Target, an archaeal putative zinc ribbon domain-containing protein: MVDCESCGMPMEKLGDFGGGKMENRFCVHCCDGEGNLKSREEVRSGMARFMMSPEGETMLGRKIESIEEAEKLAEAHMSNMPAWKD

Starting design, a 93-residue minibinder: GKKKKKKKVFKKLKKKFLKKIKKKIEKEAKKLLEKGLSKKEVLLILKLNFWDHIRVYLAEVNDLDIEVTEEQIKEFEKALDKSMENAVEKLLQ

Co-folded model of the target and the binder:
Amino acid sequence: MVDCESCGMPMEKLGDFGGGKMENRFCVHCCDGEGNLKSREEVRSGMARFMMSPEGETMLGRKIESIEEAEKLAEAHMSNMPAWKD
Amino acid sequence: GKKKKKKKVFKKLKKKFLKKIKKKIEKEAKKLLEKGLSKKEVLLILKLNFWDHIRVYLAEVNDLDIEVTEEQIKEFEKALDKSMENAVEKLLQ
Repeated sequence: MVDCESCGMPMEKLGDFGGGKMENRFCVHCCDGEGNLKSREEVRSGMARFMMSPEGETMLGRKIESIEEAEKLAEAHMSNMPAWKD
Repeated sequence: GKKKKKKKVFKKLKKKFLKKIKKKIEKEAKKLLEKGLSKKEVLLILKLNFWDHIRVYLAEVNDLDIEVTEEQIKEFEKALDKSMENAVEKLLQ
């Protein structure tokens, strides 16, 4: 098990890895269809939308009602990741 | 027997995993608090970062032919949530 260097998602099965490539440092959610890392803004927006989804609400135990709040939290999370460290 | 050994193995794996994940949680919580985030903000980010680790761990346990009950899953979730709260509280002192 390795953690996605962009978002921290644990990757174990082939389908977890960007582009279906086990050598990829990034997960499917952070990559385009070819396995290349998306822009910081694209990853942040996707993470924020997940946090606001029903699945994200269940995981977090509360509803985040503002996309601005979700993007702030997503950015704070990403800034600790190897791909995005400031 | 073999069934009793699998139950002991599960408990040992659970303990080992929780110890490892607590260390990761404390490290990440410290970084987030140093950035000036509130307790609530830190806890939300910790959940975002570490919730999927339960999924991967349960998949590893399933591969070991160990039966995992719904009650055991809830124990993991509760223990993980408690570990996150404890890490933040400890660091704020």

The site on the target comprised a largely nonpolar helical patch (Met47, Phe50, Met51, Met59, Leu60), an adjoining helical surface running from Lys72 to Asn80, and strand and loop residues near the N terminus, including Asp3, Pro10 and Glu12. The binder engaged it through its first two helices. All structures and binding outcomes described here were computed rather than measured.

Mutant 1 combined p.Asp52Asn and p.Asp63Trp in binder helix 2, where Asp52 had rested on target Pro10 and Asp63 lay near the like-charged target Glu12. In terms of binding, the pair presumably made the binder inferior to the running best, then the starting design. No reliable complex was obtained. The bulky tryptophan may have fitted poorly on this polar edge, but the two effects could not be separated.

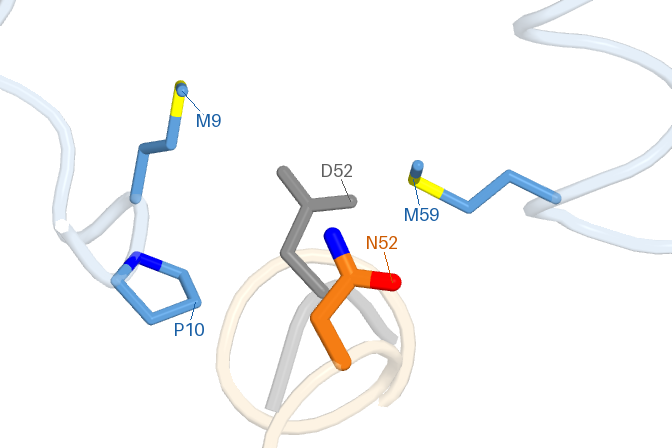
Binder change p.Asp52Asn with target Met9, Pro10 and Met59, showing the old side chain in gray, the new one in orange and target residues in blue. Here and below, any dashes link polar atoms that lie close in one sampled model; some don't hold up in repeat predictions, and the text doesn't count them.

Mutant 2 carried p.Val56Glu in helix 2, where the valine had packed against target Met1, Pro10 and Glu12. Following this change, the complex was predicted to be less stable, and the binder had no well-defined placement. A carboxylate here would probably have spoiled nonpolar packing and repelled target Glu12.

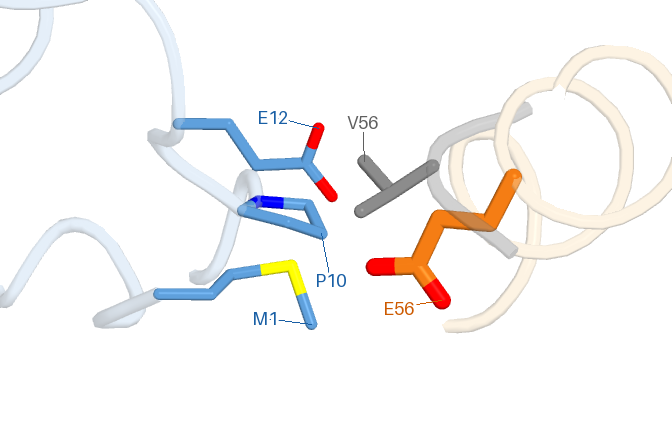
Change p.Val56Glu beside target Met1, Pro10 and Glu12.

Mutant 3 combined p.Glu41Ser, p.Leu44Arg and p.Leu48Phe in helix 2. Glu41 had formed a salt bridge with target Lys72 and touched Leu73, Leu44 had contacted target Leu60, Arg62 and Leu73, and Leu48 had sat among target Met47, Phe50, Met51, Met59 and His77. This binder was expected to bind less avidly than the running best. Its orientation was uncertain. Loss of the ion pair, a positive charge near target Arg62 and crowding of the nonpolar patch could each have contributed.

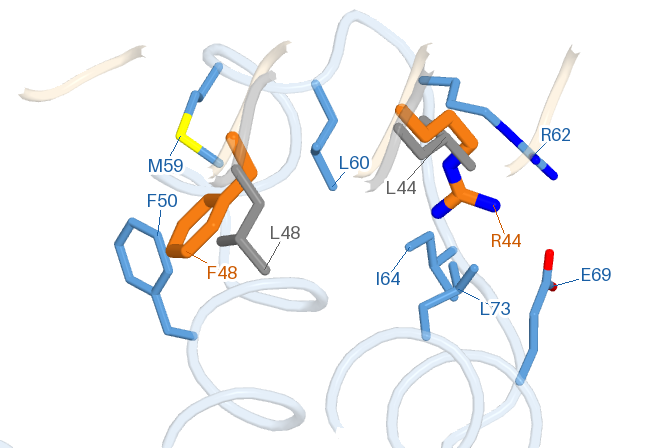
Changes p.Leu48Phe and p.Leu44Arg, overlaid on the earlier design's pose, with target Phe50, Met59, Leu60, Arg62, Ile64, Glu69 and Leu73.

Mutant 4 combined p.Leu37Met, p.Leu44Ser and p.Lys47Tyr. Leu37, in the loop between the binding helices, had grazed target Ala76, and Leu44 had lain against target Leu60, Arg62 and Leu73. Lys47 had packed on target Leu60 and hydrogen-bonded to its backbone. In comparison to the running best, the mutant showed a predicted loss of affinity. No dependable arrangement emerged. Serine offers little of leucine's nonpolar surface, and tyrosine may not have reproduced the backbone bond, although neither was tested alone.

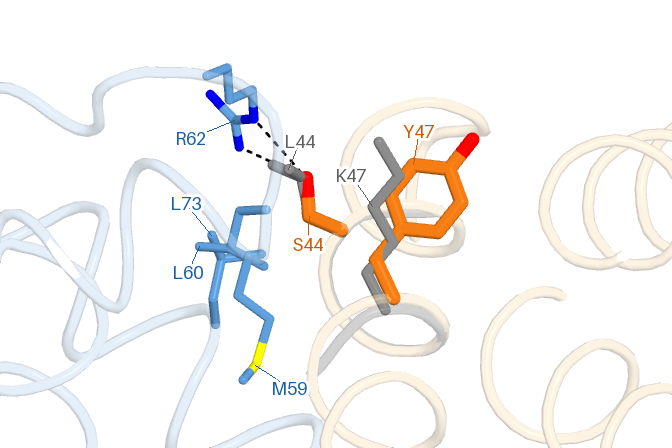
Changes p.Lys47Tyr and p.Leu44Ser near target Met59, Leu60, Arg62 and Leu73.

Mutant 5 combined p.Lys35Arg in helix 1 with p.Ile45Arg and p.Glu60Asp in helix 2. Lys35 had hydrogen-bonded to target Ser79, Ile45 had packed against target Leu73 and His77, and Glu60 had been close to target Glu12. Versus the running best, this variant was predicted to be the weaker binder. Its contacts could not be assigned with confidence. The other two changes preserved charge, so a long cation in the nonpolar place of Ile45 was a plausible but unproven cause.

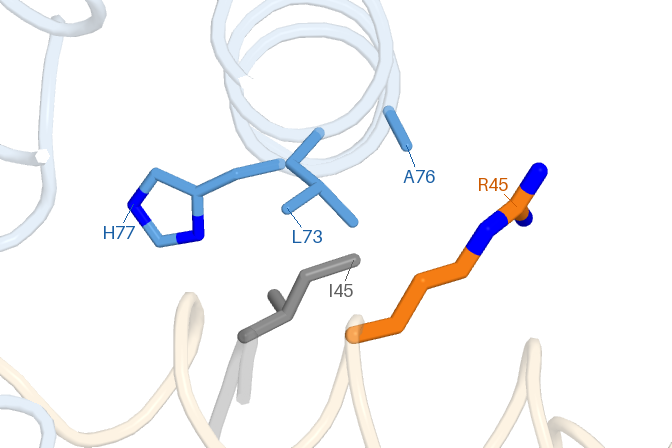
Change p.Ile45Arg alongside target Leu73, Ala76 and His77.

Mutant 6 carried p.Glu41Arg alone, replacing the helix 2 residue that paired with target Lys72 and touched Leu73. For target binding, the change presumably left the binder inferior to the running best. The model did not settle on a bound position. Charge reversal likely turned attraction to target Lys72 into repulsion, and mutant 3 had also lacked this acid.

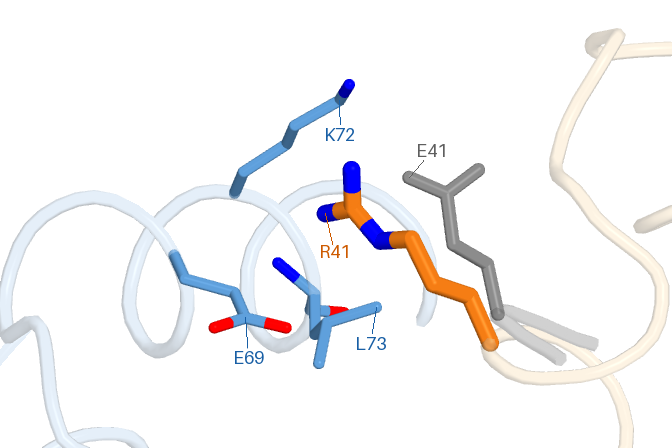
Change p.Glu41Arg, overlaid on the earlier design's pose, with target Glu69, Lys72 and Leu73.

Mutant 7 carried p.His53Gln in helix 2, where the histidine had hydrogen-bonded to target Asp3 and lain against Pro10. After this change, the modelled complex was less stable, and its geometry was unreliable. Glutamine can also donate hydrogen bonds, so the rigid imidazole ring may have mattered by holding a donor in place while packing on the proline.

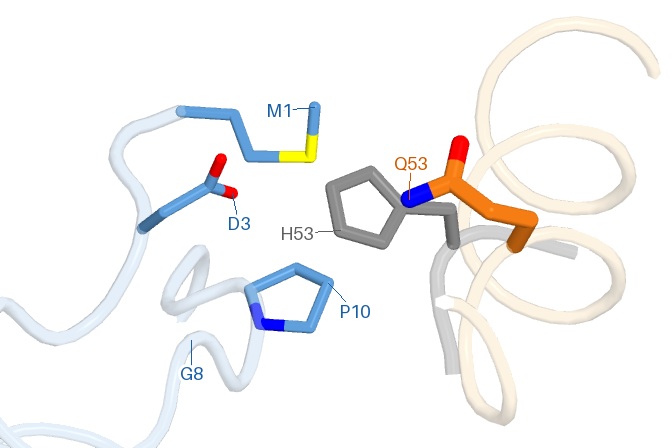
Change p.His53Gln amid target Met1, Asp3, Gly8 and Pro10.

Mutant 8 combined p.Lys31Gln in helix 1 and p.Asp52Ala in helix 2, whose original residues had touched target Asn80 and Pro10, respectively. This binder was expected to bind more avidly than the running best and replaced it. Gln31 kept the Asn80 contact, Ala52 packed against target Met9 as well as Pro10, and binder Glu28 gained a hydrogen bond to target His77. A methyl group probably suited this nonpolar spot better than a carboxylate, which is costly to bury, though the glutamine may also have helped.

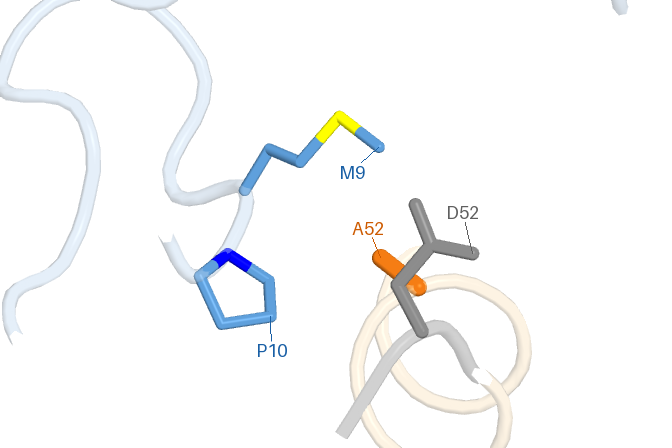
Change p.Asp52Ala next to target Met9 and Pro10.

Mutant 9 added p.Asn49Val, p.Glu60Met and p.Asp81Asn. In helix 2, Asn49 by then only brushed target Gly8, and Glu60 remained near the like-charged target Glu12. Asp81, in helix 3, had no consistent target contact. Compared with the running best, the mutant showed a predicted gain in affinity, and all three changes were carried forward. Val49 packed against target His77, Met60 against target Glu12, and binder His53 against target Asp3, while Asn81 still made no lasting contact. Added nonpolar packing and relief of repulsion were both plausible reasons, but no change was isolated.

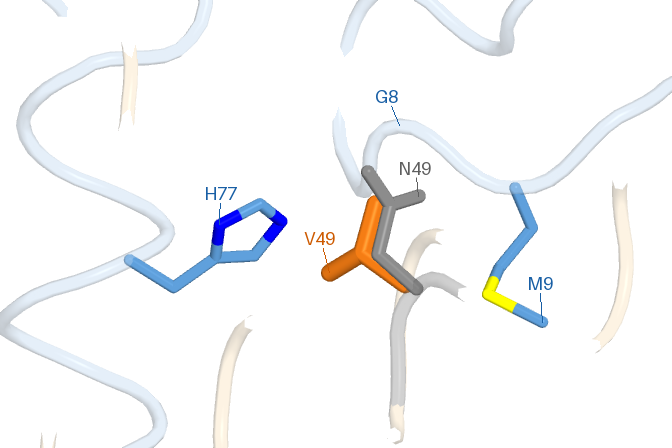
Change p.Asn49Val with target Gly8, Met9 and His77.

Mutant 10 carried p.Val49Tyr, replacing the valine that lay against target His77. Against the running best, this variant was modelled as the weaker binder. Tyr49 reached target Met9 as well as His77, binder His53 gained a hydrogen bond to the backbone of target Gly8, and binder Leu48 picked up target Met59. However, Leu48 lost target Met47, and binder Lys47 no longer packed on target Leu60. The large ring apparently bought new contacts by disturbing the neighboring nonpolar fit.

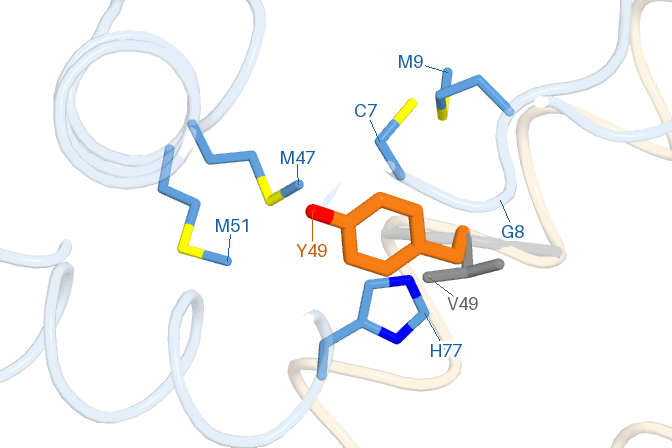
Change p.Val49Tyr among target Cys7, Gly8, Met9, Met47, Met51 and His77.

Mutant 11 combined p.Lys24Pro and p.Glu28Gly in helix 1 with p.Leu48Glu in helix 2. Lys24 had formed a salt bridge with target Asp3, Glu28 had hydrogen-bonded to target His77, and Leu48 had nestled against target Met47, Phe50 and Met51. In terms of binding, the set presumably made the binder far inferior to the running best. No credible binding mode remained. Proline and glycine both tend to destabilize helices, and the glutamate would have pushed a charge into the nonpolar patch.

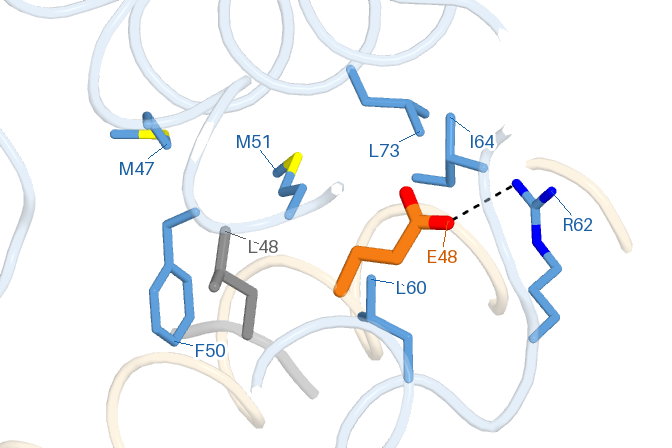
Change p.Leu48Glu with target Met47, Phe50, Met51, Leu60, Arg62, Ile64 and Leu73.

Mutant 12 carried p.Leu48Asp alone, at the helix 2 position facing target Met47, Phe50 and Met51. Following this change, the complex was predicted to be much less stable, and the binder could not be placed reliably. A single acid here thus sufficed for a large loss, probably because these target side chains offered nothing to compensate for stripping water from a carboxylate.

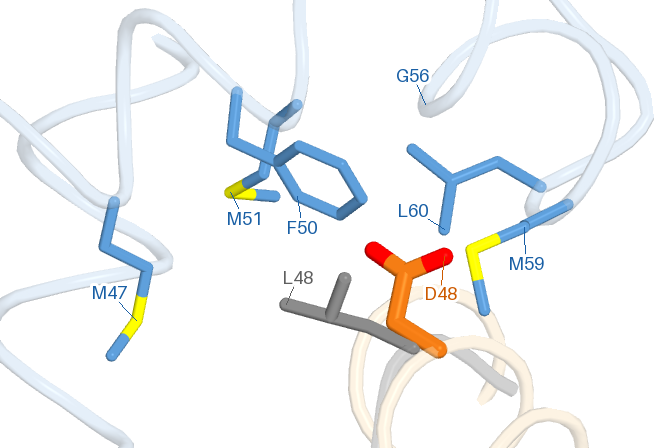
Change p.Leu48Asp, overlaid on the earlier design's pose, with target Met47, Phe50, Met51, Gly56, Met59 and Leu60.

Mutant 13 combined p.Glu28Asn and p.Ile45Val. Glu28 had hydrogen-bonded to target His77, and Ile45 had rested on target Leu73 and His77. This binder was expected to bind about as avidly as the running best, which was retained. Asn28 only skimmed target His77 and Met81, Val45 kept the isoleucine's partners, and binder Leu37 gained contact with target Leu73. The hydrogen bond therefore seemed dispensable, unless the altered packing offset its loss.

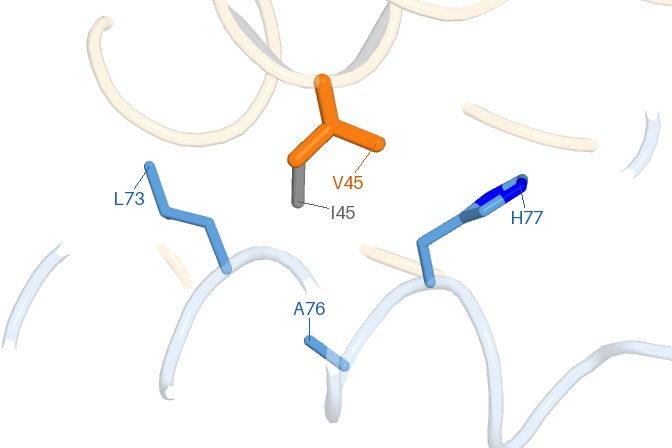
Change p.Ile45Val facing target Leu73, Ala76 and His77.

Mutant 14 carried p.Leu37Phe in the interhelical loop, where the leucine had packed against target Ala76. Relative to the running best, it showed a computed loss of affinity. Phe37 touched target Lys72 in addition to Ala76, and binder Lys35 gained a hydrogen bond to target Asn80. These added contacts did not explain the result, although the ring may have been awkward for the loop to accommodate.

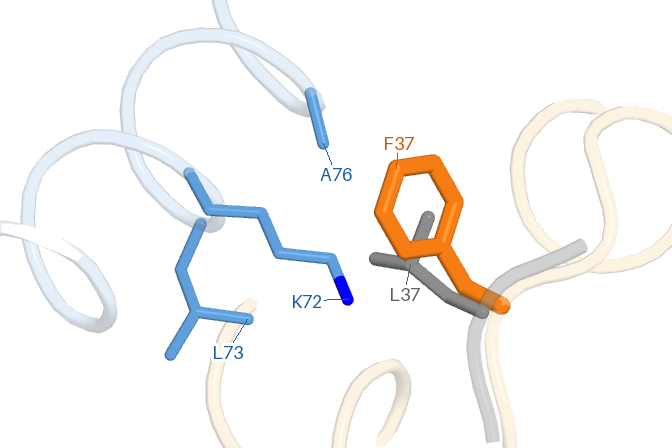
Change p.Leu37Phe beside target Lys72, Leu73 and Ala76.

Mutant 15 carried p.Trp51Phe in helix 2. The tryptophan had touched target Met59 in the starting design but no longer made a persistent contact. Versus the running best, this variant was predicted to be the stronger binder, and it was carried forward. Phe51 packed against target Met59, while binder Val56 lost contact with target Glu12. The smaller ring probably seated more readily against the methionine, a common partner for aromatic side chains.

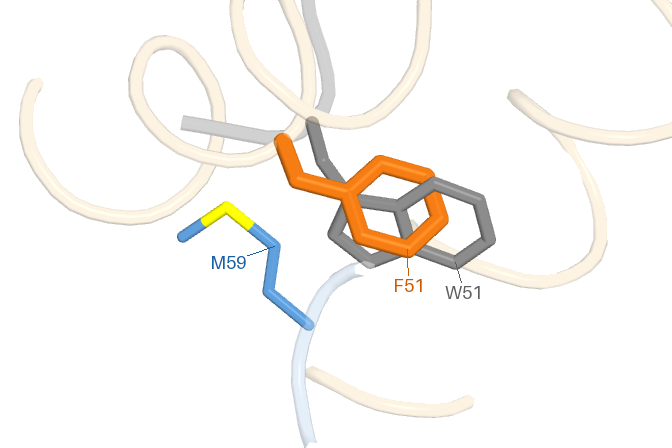
Change p.Trp51Phe with target Met59.

Mutant 16 carried p.Ile45Val alone, shortening the helix 2 side chain that lay on target Leu73 and His77. For target binding, the change presumably left the binder on par with the running best, and it was not adopted. Val45 preserved both contacts. As in mutant 13, a branched nonpolar residue seemed sufficient, with isoleucine's extra carbon adding little.

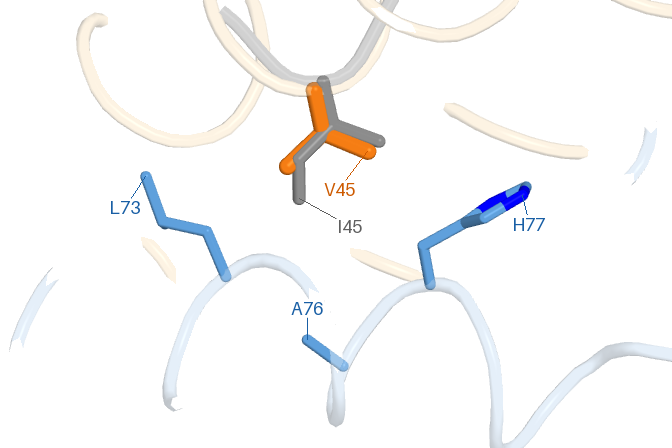
Change p.Ile45Val near target Leu73, Ala76 and His77.

Mutant 17 combined p.Leu48Val and p.Val68Phe. Leu48 had packed against target Met47, Phe50 and Met51, whereas Val68, in a binder loop, had no regular target contact. With these changes, the modelled complex was less stable than that of the running best. Val48 kept target Phe50 and Met51 but exchanged Met47 for Leu60, Phe68 did not engage the target, and binder Met60 gained contact with target Met1. Valine may have been too short to fill the patch, though an indirect effect of Phe68 was not excluded.

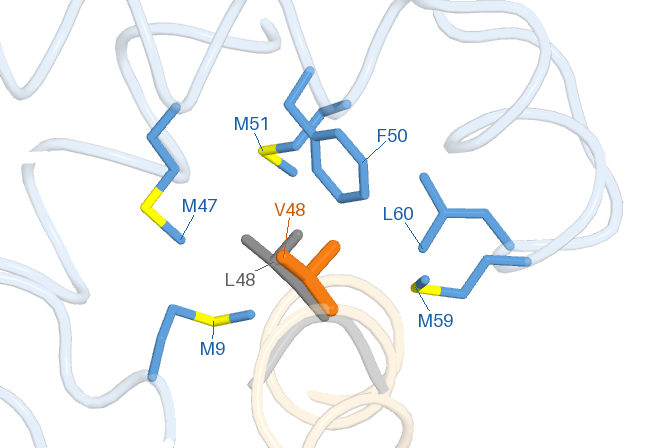
Change p.Leu48Val among target Met9, Met47, Phe50, Met51, Met59 and Leu60.

The best design overall was mutant 15, which carried p.Lys31Gln, p.Asn49Val, p.Trp51Phe, p.Asp52Ala, p.Glu60Met and p.Asp81Asn. It was predicted to bind far better than the starting design, and its interface was modelled with confidence.

Final design: GKKKKKKKVFKKLKKKFLKKIKKKIEKEAKQLLEKGLSKKEVLLILKLVFFAHIRVYLAMVNDLDIEVTEEQIKEFEKALNKSMENAVEKLLQ

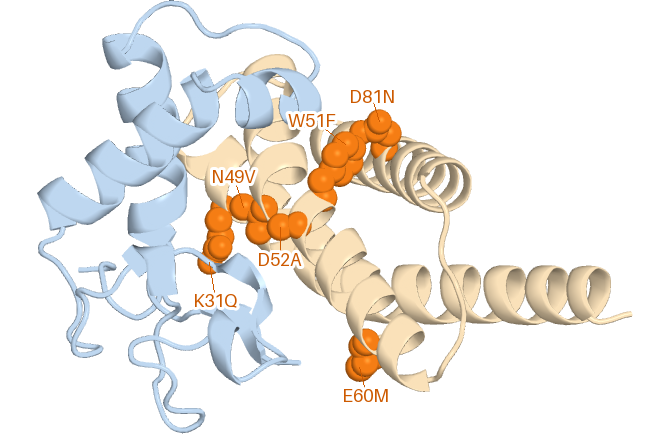
The whole final complex, with the target in pale blue, the binder in pale orange and side chains that differ from the start as orange spheres.

Taken together, the predictions favored a nonpolar face on binder helix 2, with side chains of moderate size. Leu48 fitted against target Met47, Phe50 and Met51, and no replacement tried matched it. It was flanked by Leu44 on target Leu60 and Leu73, isoleucine or valine at 45 on target Leu73 and His77, Val49 on target His77, and Phe51 on target Met59. Ala52 and Val56 covered target Pro10, and uncharged Met60 lay against target Glu12, although the changes at 49, 52 and 60 were adopted only in combinations.

Around this face, the predictions favored an acid at binder position 41 opposite target Lys72, and histidine at 53 against target Asp3 and Pro10. The final model also retained the hydrogen bond from binder Lys47 to the backbone of target Leu60, and paired binder Lys24 with target Asp3 and binder Asp63 with target Lys13, but none of these was tested alone. The changes to avoid were acids at binder positions 48 and 56, charge reversal at 41, and bulky aromatic rings at 37 and 49, where extra contacts came with weaker predicted binding.